# Nanobody mutations against a Planctomycetota stress responsive protein

The target is a stress responsive protein from Planctomycetota.

Target sequence: MLSHAVYFTMKDKGSIKSLIESCRTHLTNHPGVLSFAVGTCASEYDRQVNDRDFDVALEIIFESHAAHDTYQTSDRHQQFIADNAEKWAQVRVFDVDVDTLERN

Starting nanobody, numbered sequentially along the chain: QLQLVESGGGLVQAGGSLRLSCTASGSYIFAGWFRQGPGKEREFVAYIWLDTGSTYYADSVKGRFTISRDNAKNTLYLQMNSLKSEDTAVYYCAAFEASRRYSRMVWGKGTRVTVSS

Co-folded model of the target and the binder:
């Protein structure tokens, strides 16, 4: 089970909404996805330990590394990159081998 | 700092062919071509992934354009065949630069392609 988290900083903050819409269009409904979330920085949490240097976060939990790899090479993921890469000032990626997932 | 230098632009007759080159000064995860026609927004043309060699093309260029890479020269190519007047644009090389902490898109200055009737 793999958690794939991507944090985008946008060149122009006016593009935040269109990036989120593009994530919904191209990055949902992939095989082997257990959880999909996309959103913006919750700036009210501003402790020194909080990293607030991002505009959009994409957080996906895949059932396996194979499901993640299929997603990465998919035509829809390639279209997402093609449509949006010019808008990114920087991107940070965190991949986690998930030990424990608790659902309620 | 990753730098990208395009070359190979010029004037060509409709139906003709042209090959663009882009030399990179460093490593990247994927790279490709965008173009901006007169009075138009910049649009995607093609990408290639270094690790897998996988390619992706805009519908408007599929079957006419081919992206390829020479690993030894760190050079990206765009072979453009069956050129149309609609392909007239400034063509930009772009690469997704990898670093230990974050990655970013890097852009060349562009090379002009003019397709005449």
């Amino acid at each position: 089970m793999l958690s794939h988290a991507v944090y985008f900083t946008m060149k122009d903050k006016g593009s935040i909404k269109s990036l989120i819409e593009s994530c919904r269009t191209h990055l949902t409904n992939h095989p082997g996805v257990l959880s999909f979330a996309v959103g913006t920085c919750a700036s009210e949490y501003d402790r020194q330990v909080n990293d607030r240097d991002f505009d959009v976060a994409l957080e996906i939990i895949f059932e396996s590394h194979a499901a993640h790899d299929t997603y990465q090479t998919s035509d829809r993921h390639q279209q997402f990159i093609a449509d949006n890469a010019e808008k990114w000032a920087q991107v940070r990626v965190f991949d986690v081998d998930v030990d424990t997932l608790e659902r309620n | 700092q990753l730098q990208l230098v395009e070359s190979g632009g010029g004037l060509v007759q409709a139906g003709g062919s042209l090959r663009l080159s882009c030399t990179a000064s460093g490593s990247y995860i994927f790279a490709g071509w965008f173009r901006q026609g007169p009075g138009k927004e910049r649009e995607f043309v093609a990408y290639i992934w270094l690790d897998t060699g996988s390619t992706y093309y805009a519908d408007s260029v599929k079957g006419r354009f081919t992206i390829s890479r020479d690993n030894a020269k760190n050079t990206l190519y765009l072979q453009m065949n069956s050129l149309k007047s609609e392909d007239t644009a400034v063509y930009y090389c772009a690469a997704f630069e990898a670093s230990r902490r974050y990655s970013r898109m890097v852009w060349g200055k562009g090379t002009r392609v003019t397709v005449s009737s």

Binding has not been measured, and every structure and outcome here is a computational prediction.

## Tyr56→Phe

Binder Tyr56 rests against Gln78 and Gln79 on a target helix and hydrogen-bonds to Gln79. What happens when Tyr56→Phe removes its hydroxyl?

Result: The mutant ranks better and becomes the parent, the design that further mutations build on. Phe56 loses the hydrogen bond but touches both glutamines and target Ala82, suggesting that the ring matters more than the hydroxyl.

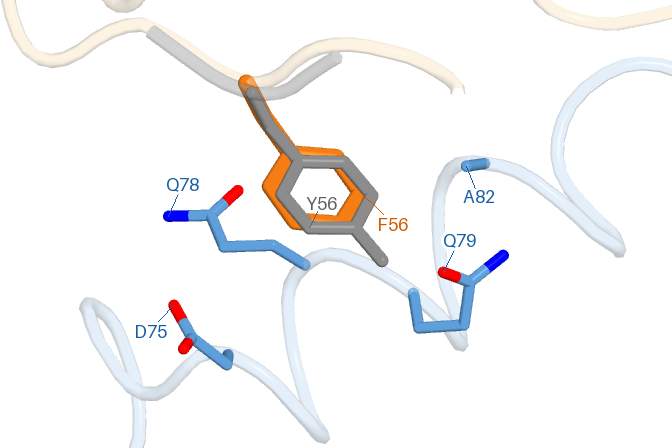
Tyr56→Phe near target Gln78, Gln79 and Ala82, with the old side chain gray, the new one orange and target residues blue. Throughout, dashed lines are the polar contacts of just the one model drawn; the discussion ignores those that don't recur across predictions.

## Phe96→Leu

Phe96, in the binder's CDR3 loop, contacts target Trp88 and Val91. How does the smaller side chain of Phe96→Leu fare?

Result: The mutation is predicted to be beneficial and is kept. Leu96 only grazes target Val91, so the contacts do not explain the gain.

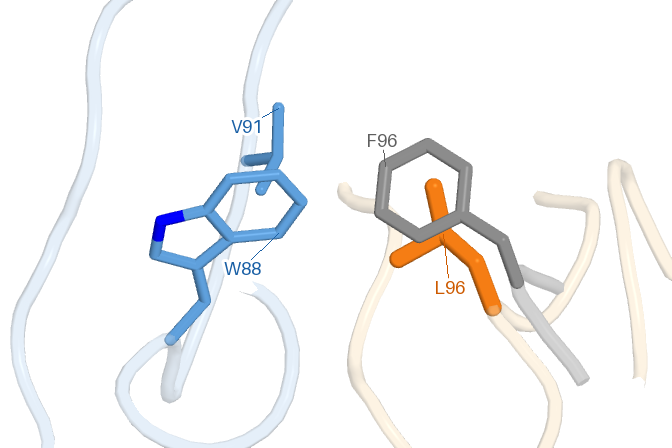
Phe96→Leu beside target Trp88 and Val91.

## Ser103→Val

The backbone of binder Ser103, also in CDR3, hydrogen-bonds to the backbone of Val91 in a target strand. What does Ser103→Val do?

Result: It ranks far worse, and the parent keeps serine. The mutant has no reliably predicted binding position. A branched side chain may hinder the close approach that backbone pairing needs.

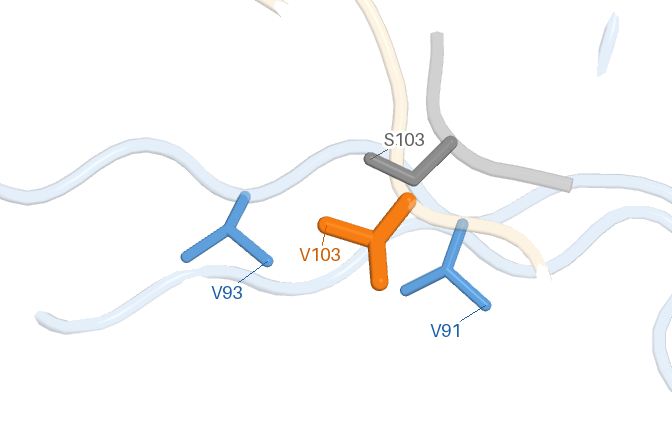
Ser103→Val with target Val91 and Val93.

## Met105→Gln

In the parent, CDR3 residue Met105 lies against target Ala85 and Trp88. What follows from Met105→Gln, which is similar in length but polar?

Result: Binding is predicted to weaken greatly, so methionine stays. The modelled complex is uncertain, perhaps because an amide is costly to bury against this nonpolar patch.

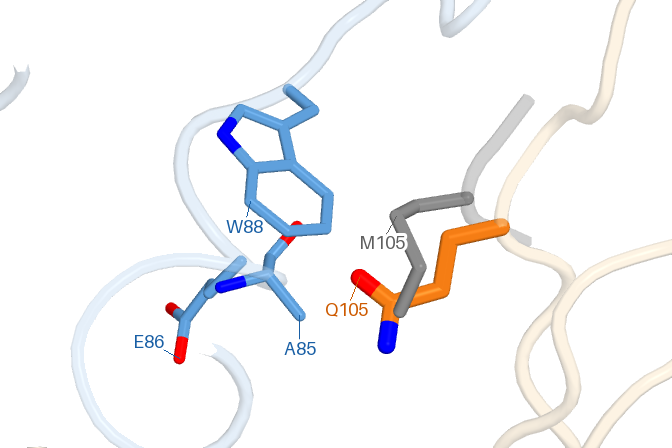
Met105→Gln near target Ala85, Glu86 and Trp88.

## Met105→Ala

What if Met105→Ala instead shortens the binder side chain touching target Ala85 and Trp88 to a methyl group?

Result: This mutant ranks far below the parent and is dropped. No dependable arrangement of the chains emerges. Together with the glutamine result, this suggests that the position needs both reach and nonpolar character.

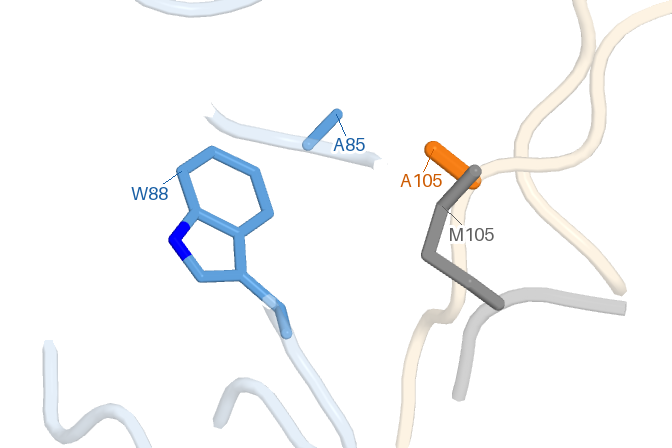
Met105→Ala beside target Ala85 and Trp88.

## Leu96→Trp

Binder Leu96 makes only marginal contact with target Val91. How does Leu96→Trp, with its large ring system, compare?

Result: It is predicted to be strongly deleterious, and leucine remains. Trp96 reaches target Trp88 and Val91, but binder Phe30 loses contact with target Ala85. Since leucine also outranks phenylalanine, bulk here may disturb neighboring packing.

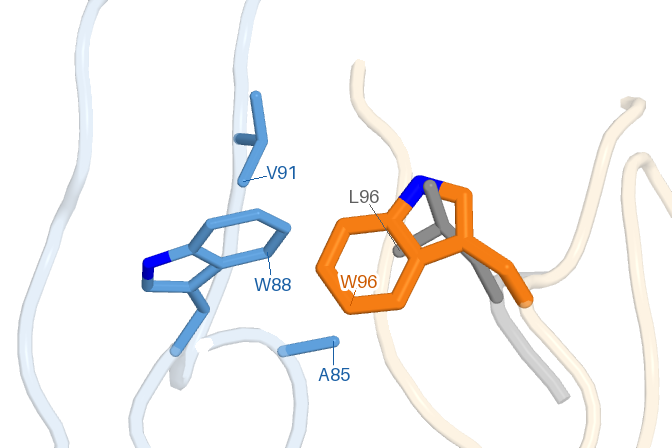
Leu96→Trp with target Ala85, Trp88 and Val91.

## Tyr47→Trp

Tyr47, in the binder's framework, hydrogen-bonds to the backbone and side chain of target Gln78 and nestles against Gln78, Ile81 and Ala82. What is the effect of Tyr47→Trp?

Result: The mutant is predicted to bind more weakly and is set aside. Trp47 retains a hydrogen bond to Gln78 and contact with Ile81 and Ala82, but loses the backbone bond. Binder Trp49 gains packing against target Gln78, while binder Phe30 and Phe56 lose touch with target Ala85 and Ala82, respectively. The larger ring probably shifts the fit along the helix.

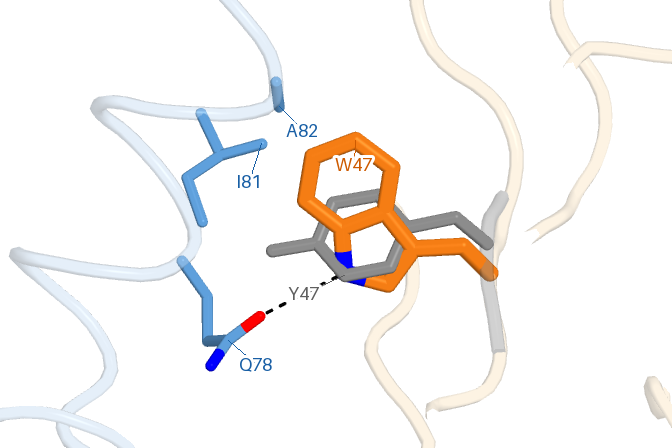
Tyr47→Trp near target Gln78, Ile81 and Ala82.

## Ser103→Trp

Binder Ser103 meets target Val91 through its backbone. What happens when Ser103→Trp puts the largest side chain there?

Result: The ranking is much worse, leaving the parent unchanged. The binder cannot be placed with confidence, possibly because the indole has no room beside the strand.

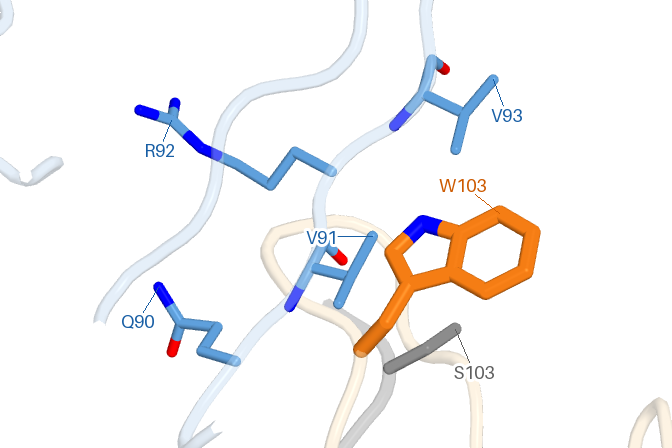
Ser103→Trp overlaid on the parent's pose, with target Gln90, Val91, Arg92 and Val93.

## Phe56→Met

Binder Phe56 covers target Gln78, Gln79 and Ala82. How does Phe56→Met, trading the ring for a flexible nonpolar chain, perform?

Result: Much weaker binding is predicted, so phenylalanine is retained. The mutant's contacts are too uncertain to interpret, but hydrophobicity alone seems unable to replace a flat, rigid ring.

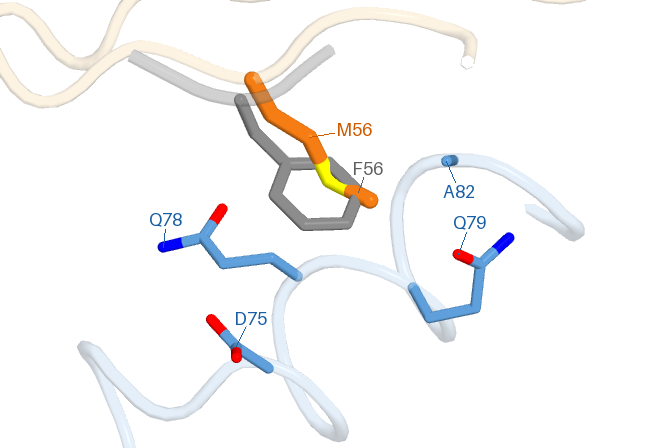
Phe56→Met with target Asp75, Gln78, Gln79 and Ala82.

## Ser103→Phe

What comes of Ser103→Phe, which adds a benzene ring where the binder's backbone pairs with target Val91?

Result: The mutation is predicted to be highly deleterious and is not kept. The binding geometry is unresolved, and crowding at the strand is a plausible cause.

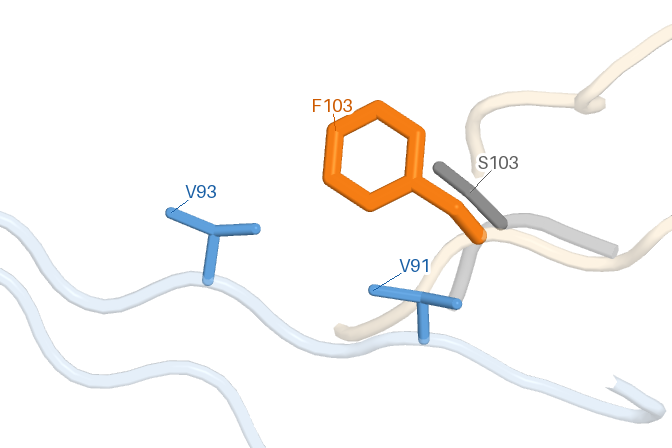
Ser103→Phe beside target Val91 and Val93.

## Tyr102→Arg

Tyr102, in the binder's CDR3, leans on target strand residues Gln90 and Arg92. What does the positive charge of Tyr102→Arg bring?

Result: The mutant is predicted to bind more tightly and becomes the parent. Arg102 keeps those contacts and forms a salt bridge with Asp53 in a target loop, while binder Met105 gains a backbone hydrogen bond with target Ala89. These gains apparently outweigh repulsion from nearby target Arg92.

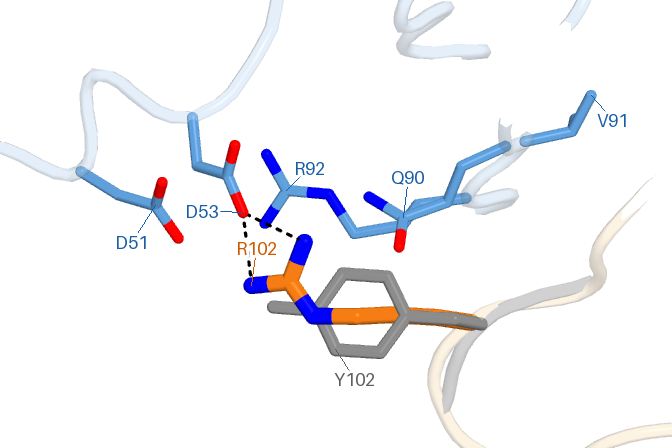
Tyr102→Arg among target Asp51, Asp53, Gln90 and Arg92.

## Arg102→Trp

Binder Arg102 now pairs with target Asp53 and touches Gln90 and Arg92. How does Arg102→Trp rank?

Result: It ranks worse, and arginine stays. Trp102 spreads over target Tyr7, Asp53, Gln90, Val91 and Arg92. Binder Arg101 gains a salt bridge to target Asp51 and presses against the like-charged target Arg92. The broader contact seems not to repay the loss of the charge pair with Asp53.

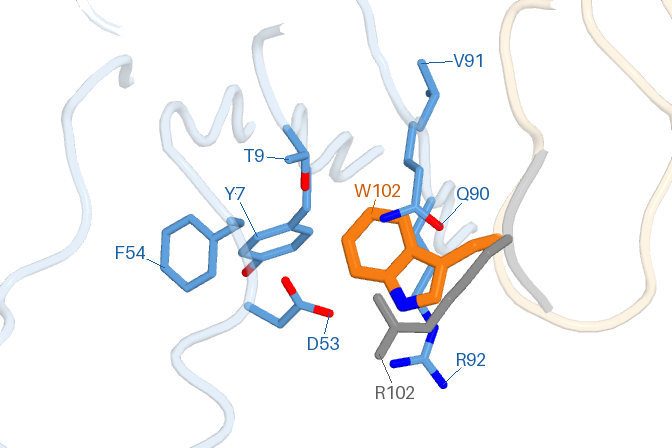
Arg102→Trp with target Tyr7, Asp53, Gln90, Val91 and Arg92.

## Ser103→Leu

Leucine branches farther from the backbone than valine does. What does Ser103→Leu do at the binder's backbone link to target Val91?

Result: It is predicted to weaken binding sharply, so serine remains. No trustworthy docked structure results, suggesting that moving the branch outward does not relieve the crowding.

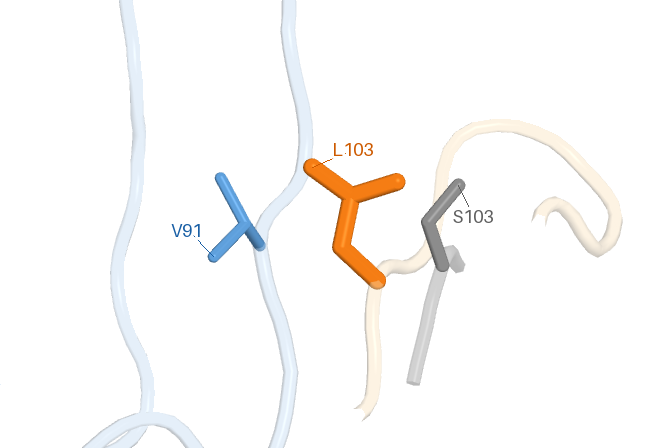
Ser103→Leu next to target Val91.

## Tyr47→Arg

Binder Tyr47 hydrogen-bonds to target Gln78 and sits against Ile81 and Ala82. What happens with Tyr47→Arg, which supplies a charged hydrogen-bond donor?

Result: The mutant ranks far worse and is discarded. Its placement on the target is uncertain. A flexible, charged chain probably suits this partly nonpolar helix face poorly.

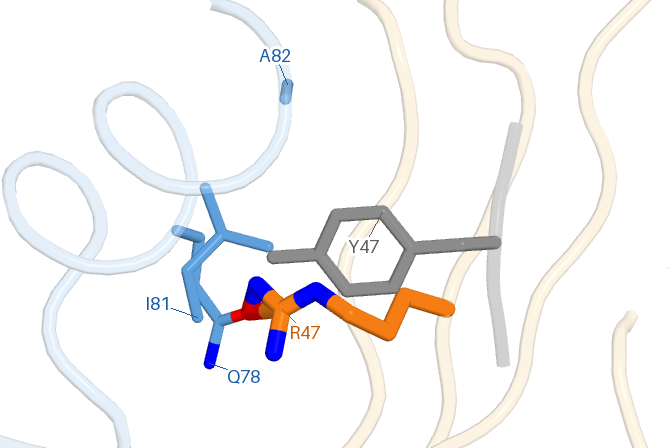
Tyr47→Arg near target Gln78, Ile81 and Ala82.

## Arg101→Gly

Arg101, in the binder's CDR3, only brushes target Val91 and Arg92. What if Arg101→Gly removes its side chain?

Result: The mutation is predicted to strengthen binding and is carried forward. Gly101 is just as peripheral, so contacts offer no explanation. Glycine may ease the loop's turn or reduce positive charge near target Arg92.

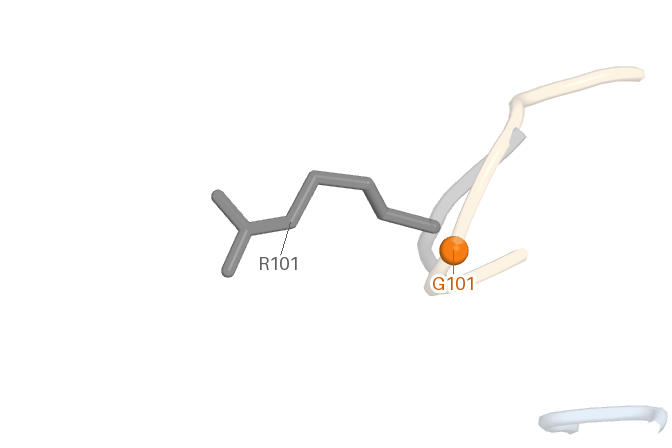
Arg101→Gly, with no target residue close enough to be drawn.

## Phe56→Gln

The ring of binder Phe56 lies across target Gln78, Gln79 and Ala82. How does the amide of Phe56→Gln compare?

Result: This mutant is predicted to bind far more weakly, and the parent stands. Gln56 touches Gln78 and hydrogen-bonds to Gln79, but binder Tyr47 and Trp49 each lose a hydrogen bond to target Gln78. The ring may help hold that network in place.

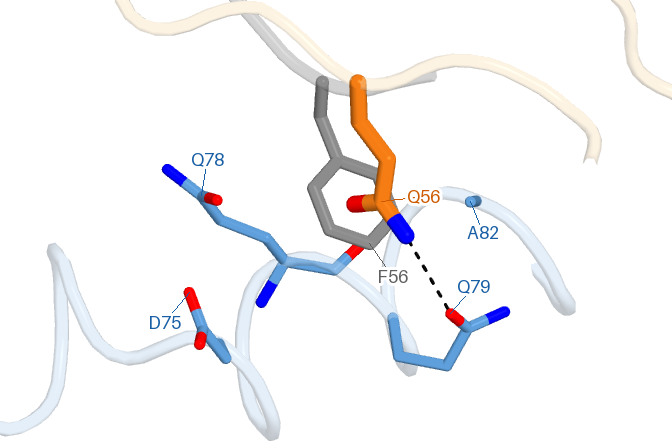
Phe56→Gln with target Asp75, Gln78, Gln79 and Ala82.

## Ser103→Thr

Binder Ser103 bonds to the backbone of target Val91. What is the effect of Ser103→Thr, which keeps the hydroxyl and adds a methyl group?

Result: It ranks far worse and is not adopted. The backbone bond survives, but binder Phe30 loses contact with target Ala85, as does binder Leu96 with target Val91. Even an extra methyl appears to unsettle the surrounding fit.

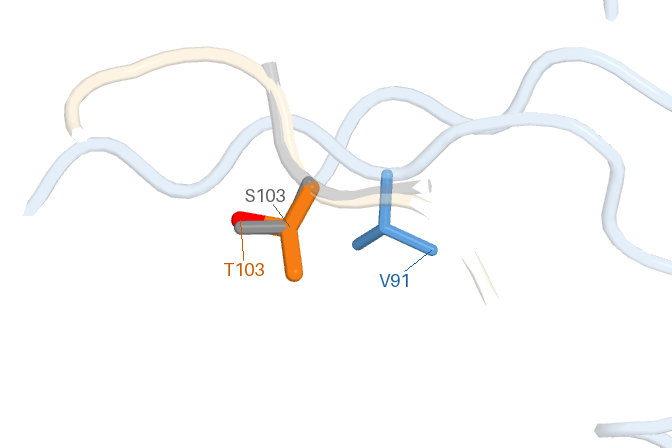
Ser103→Thr beside target Val91.

## Which design ranks highest?

The best design combines Tyr56→Phe, Phe96→Leu, Arg101→Gly and Tyr102→Arg. It ranks far better than the start, and its interface is predicted with confidence.

Final sequence: QLQLVESGGGLVQAGGSLRLSCTASGSYIFAGWFRQGPGKEREFVAYIWLDTGSTFYADSVKGRFTISRDNAKNTLYLQMNSLKSEDTAVYYCAALEASRGRSRMVWGKGTRVTVSS

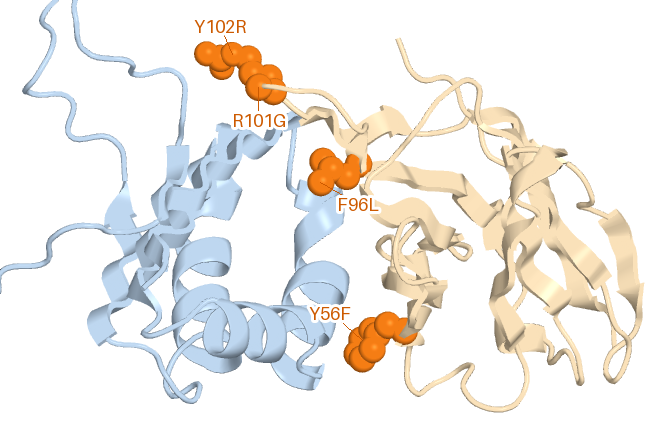
The final complex, with the target pale blue, the binder pale orange and side chains that differ from the start as orange spheres.

## What does this target want from a binder?

Along the target helix from Gln78 to Ala82, the predictions favor aromatic binder residues: tyrosine at 47 for packing and hydrogen bonds, and phenylalanine at 56. Binder Phe30, Phe34, Phe44, Trp49 and Trp107 also contact the target's helical surface, though their roles are untested.

Around target Ala85, Trp88 and Val91, the predictions favor a long, nonpolar methionine at binder position 105 and a moderately sized leucine at 96. Binder Ser103 and Met105 pair with the target strand through their backbones. Arginine is preferred at 102, where it forms salt bridges with target Asp51 and Asp53 in the final model, and glycine outranks arginine at 101.

The predictions argue against enlarging binder Ser103, removing the ring at 47 or 56, and making 105 short or polar. They also disfavor tryptophan at 47, 96 and 102, even where it touches more of the target.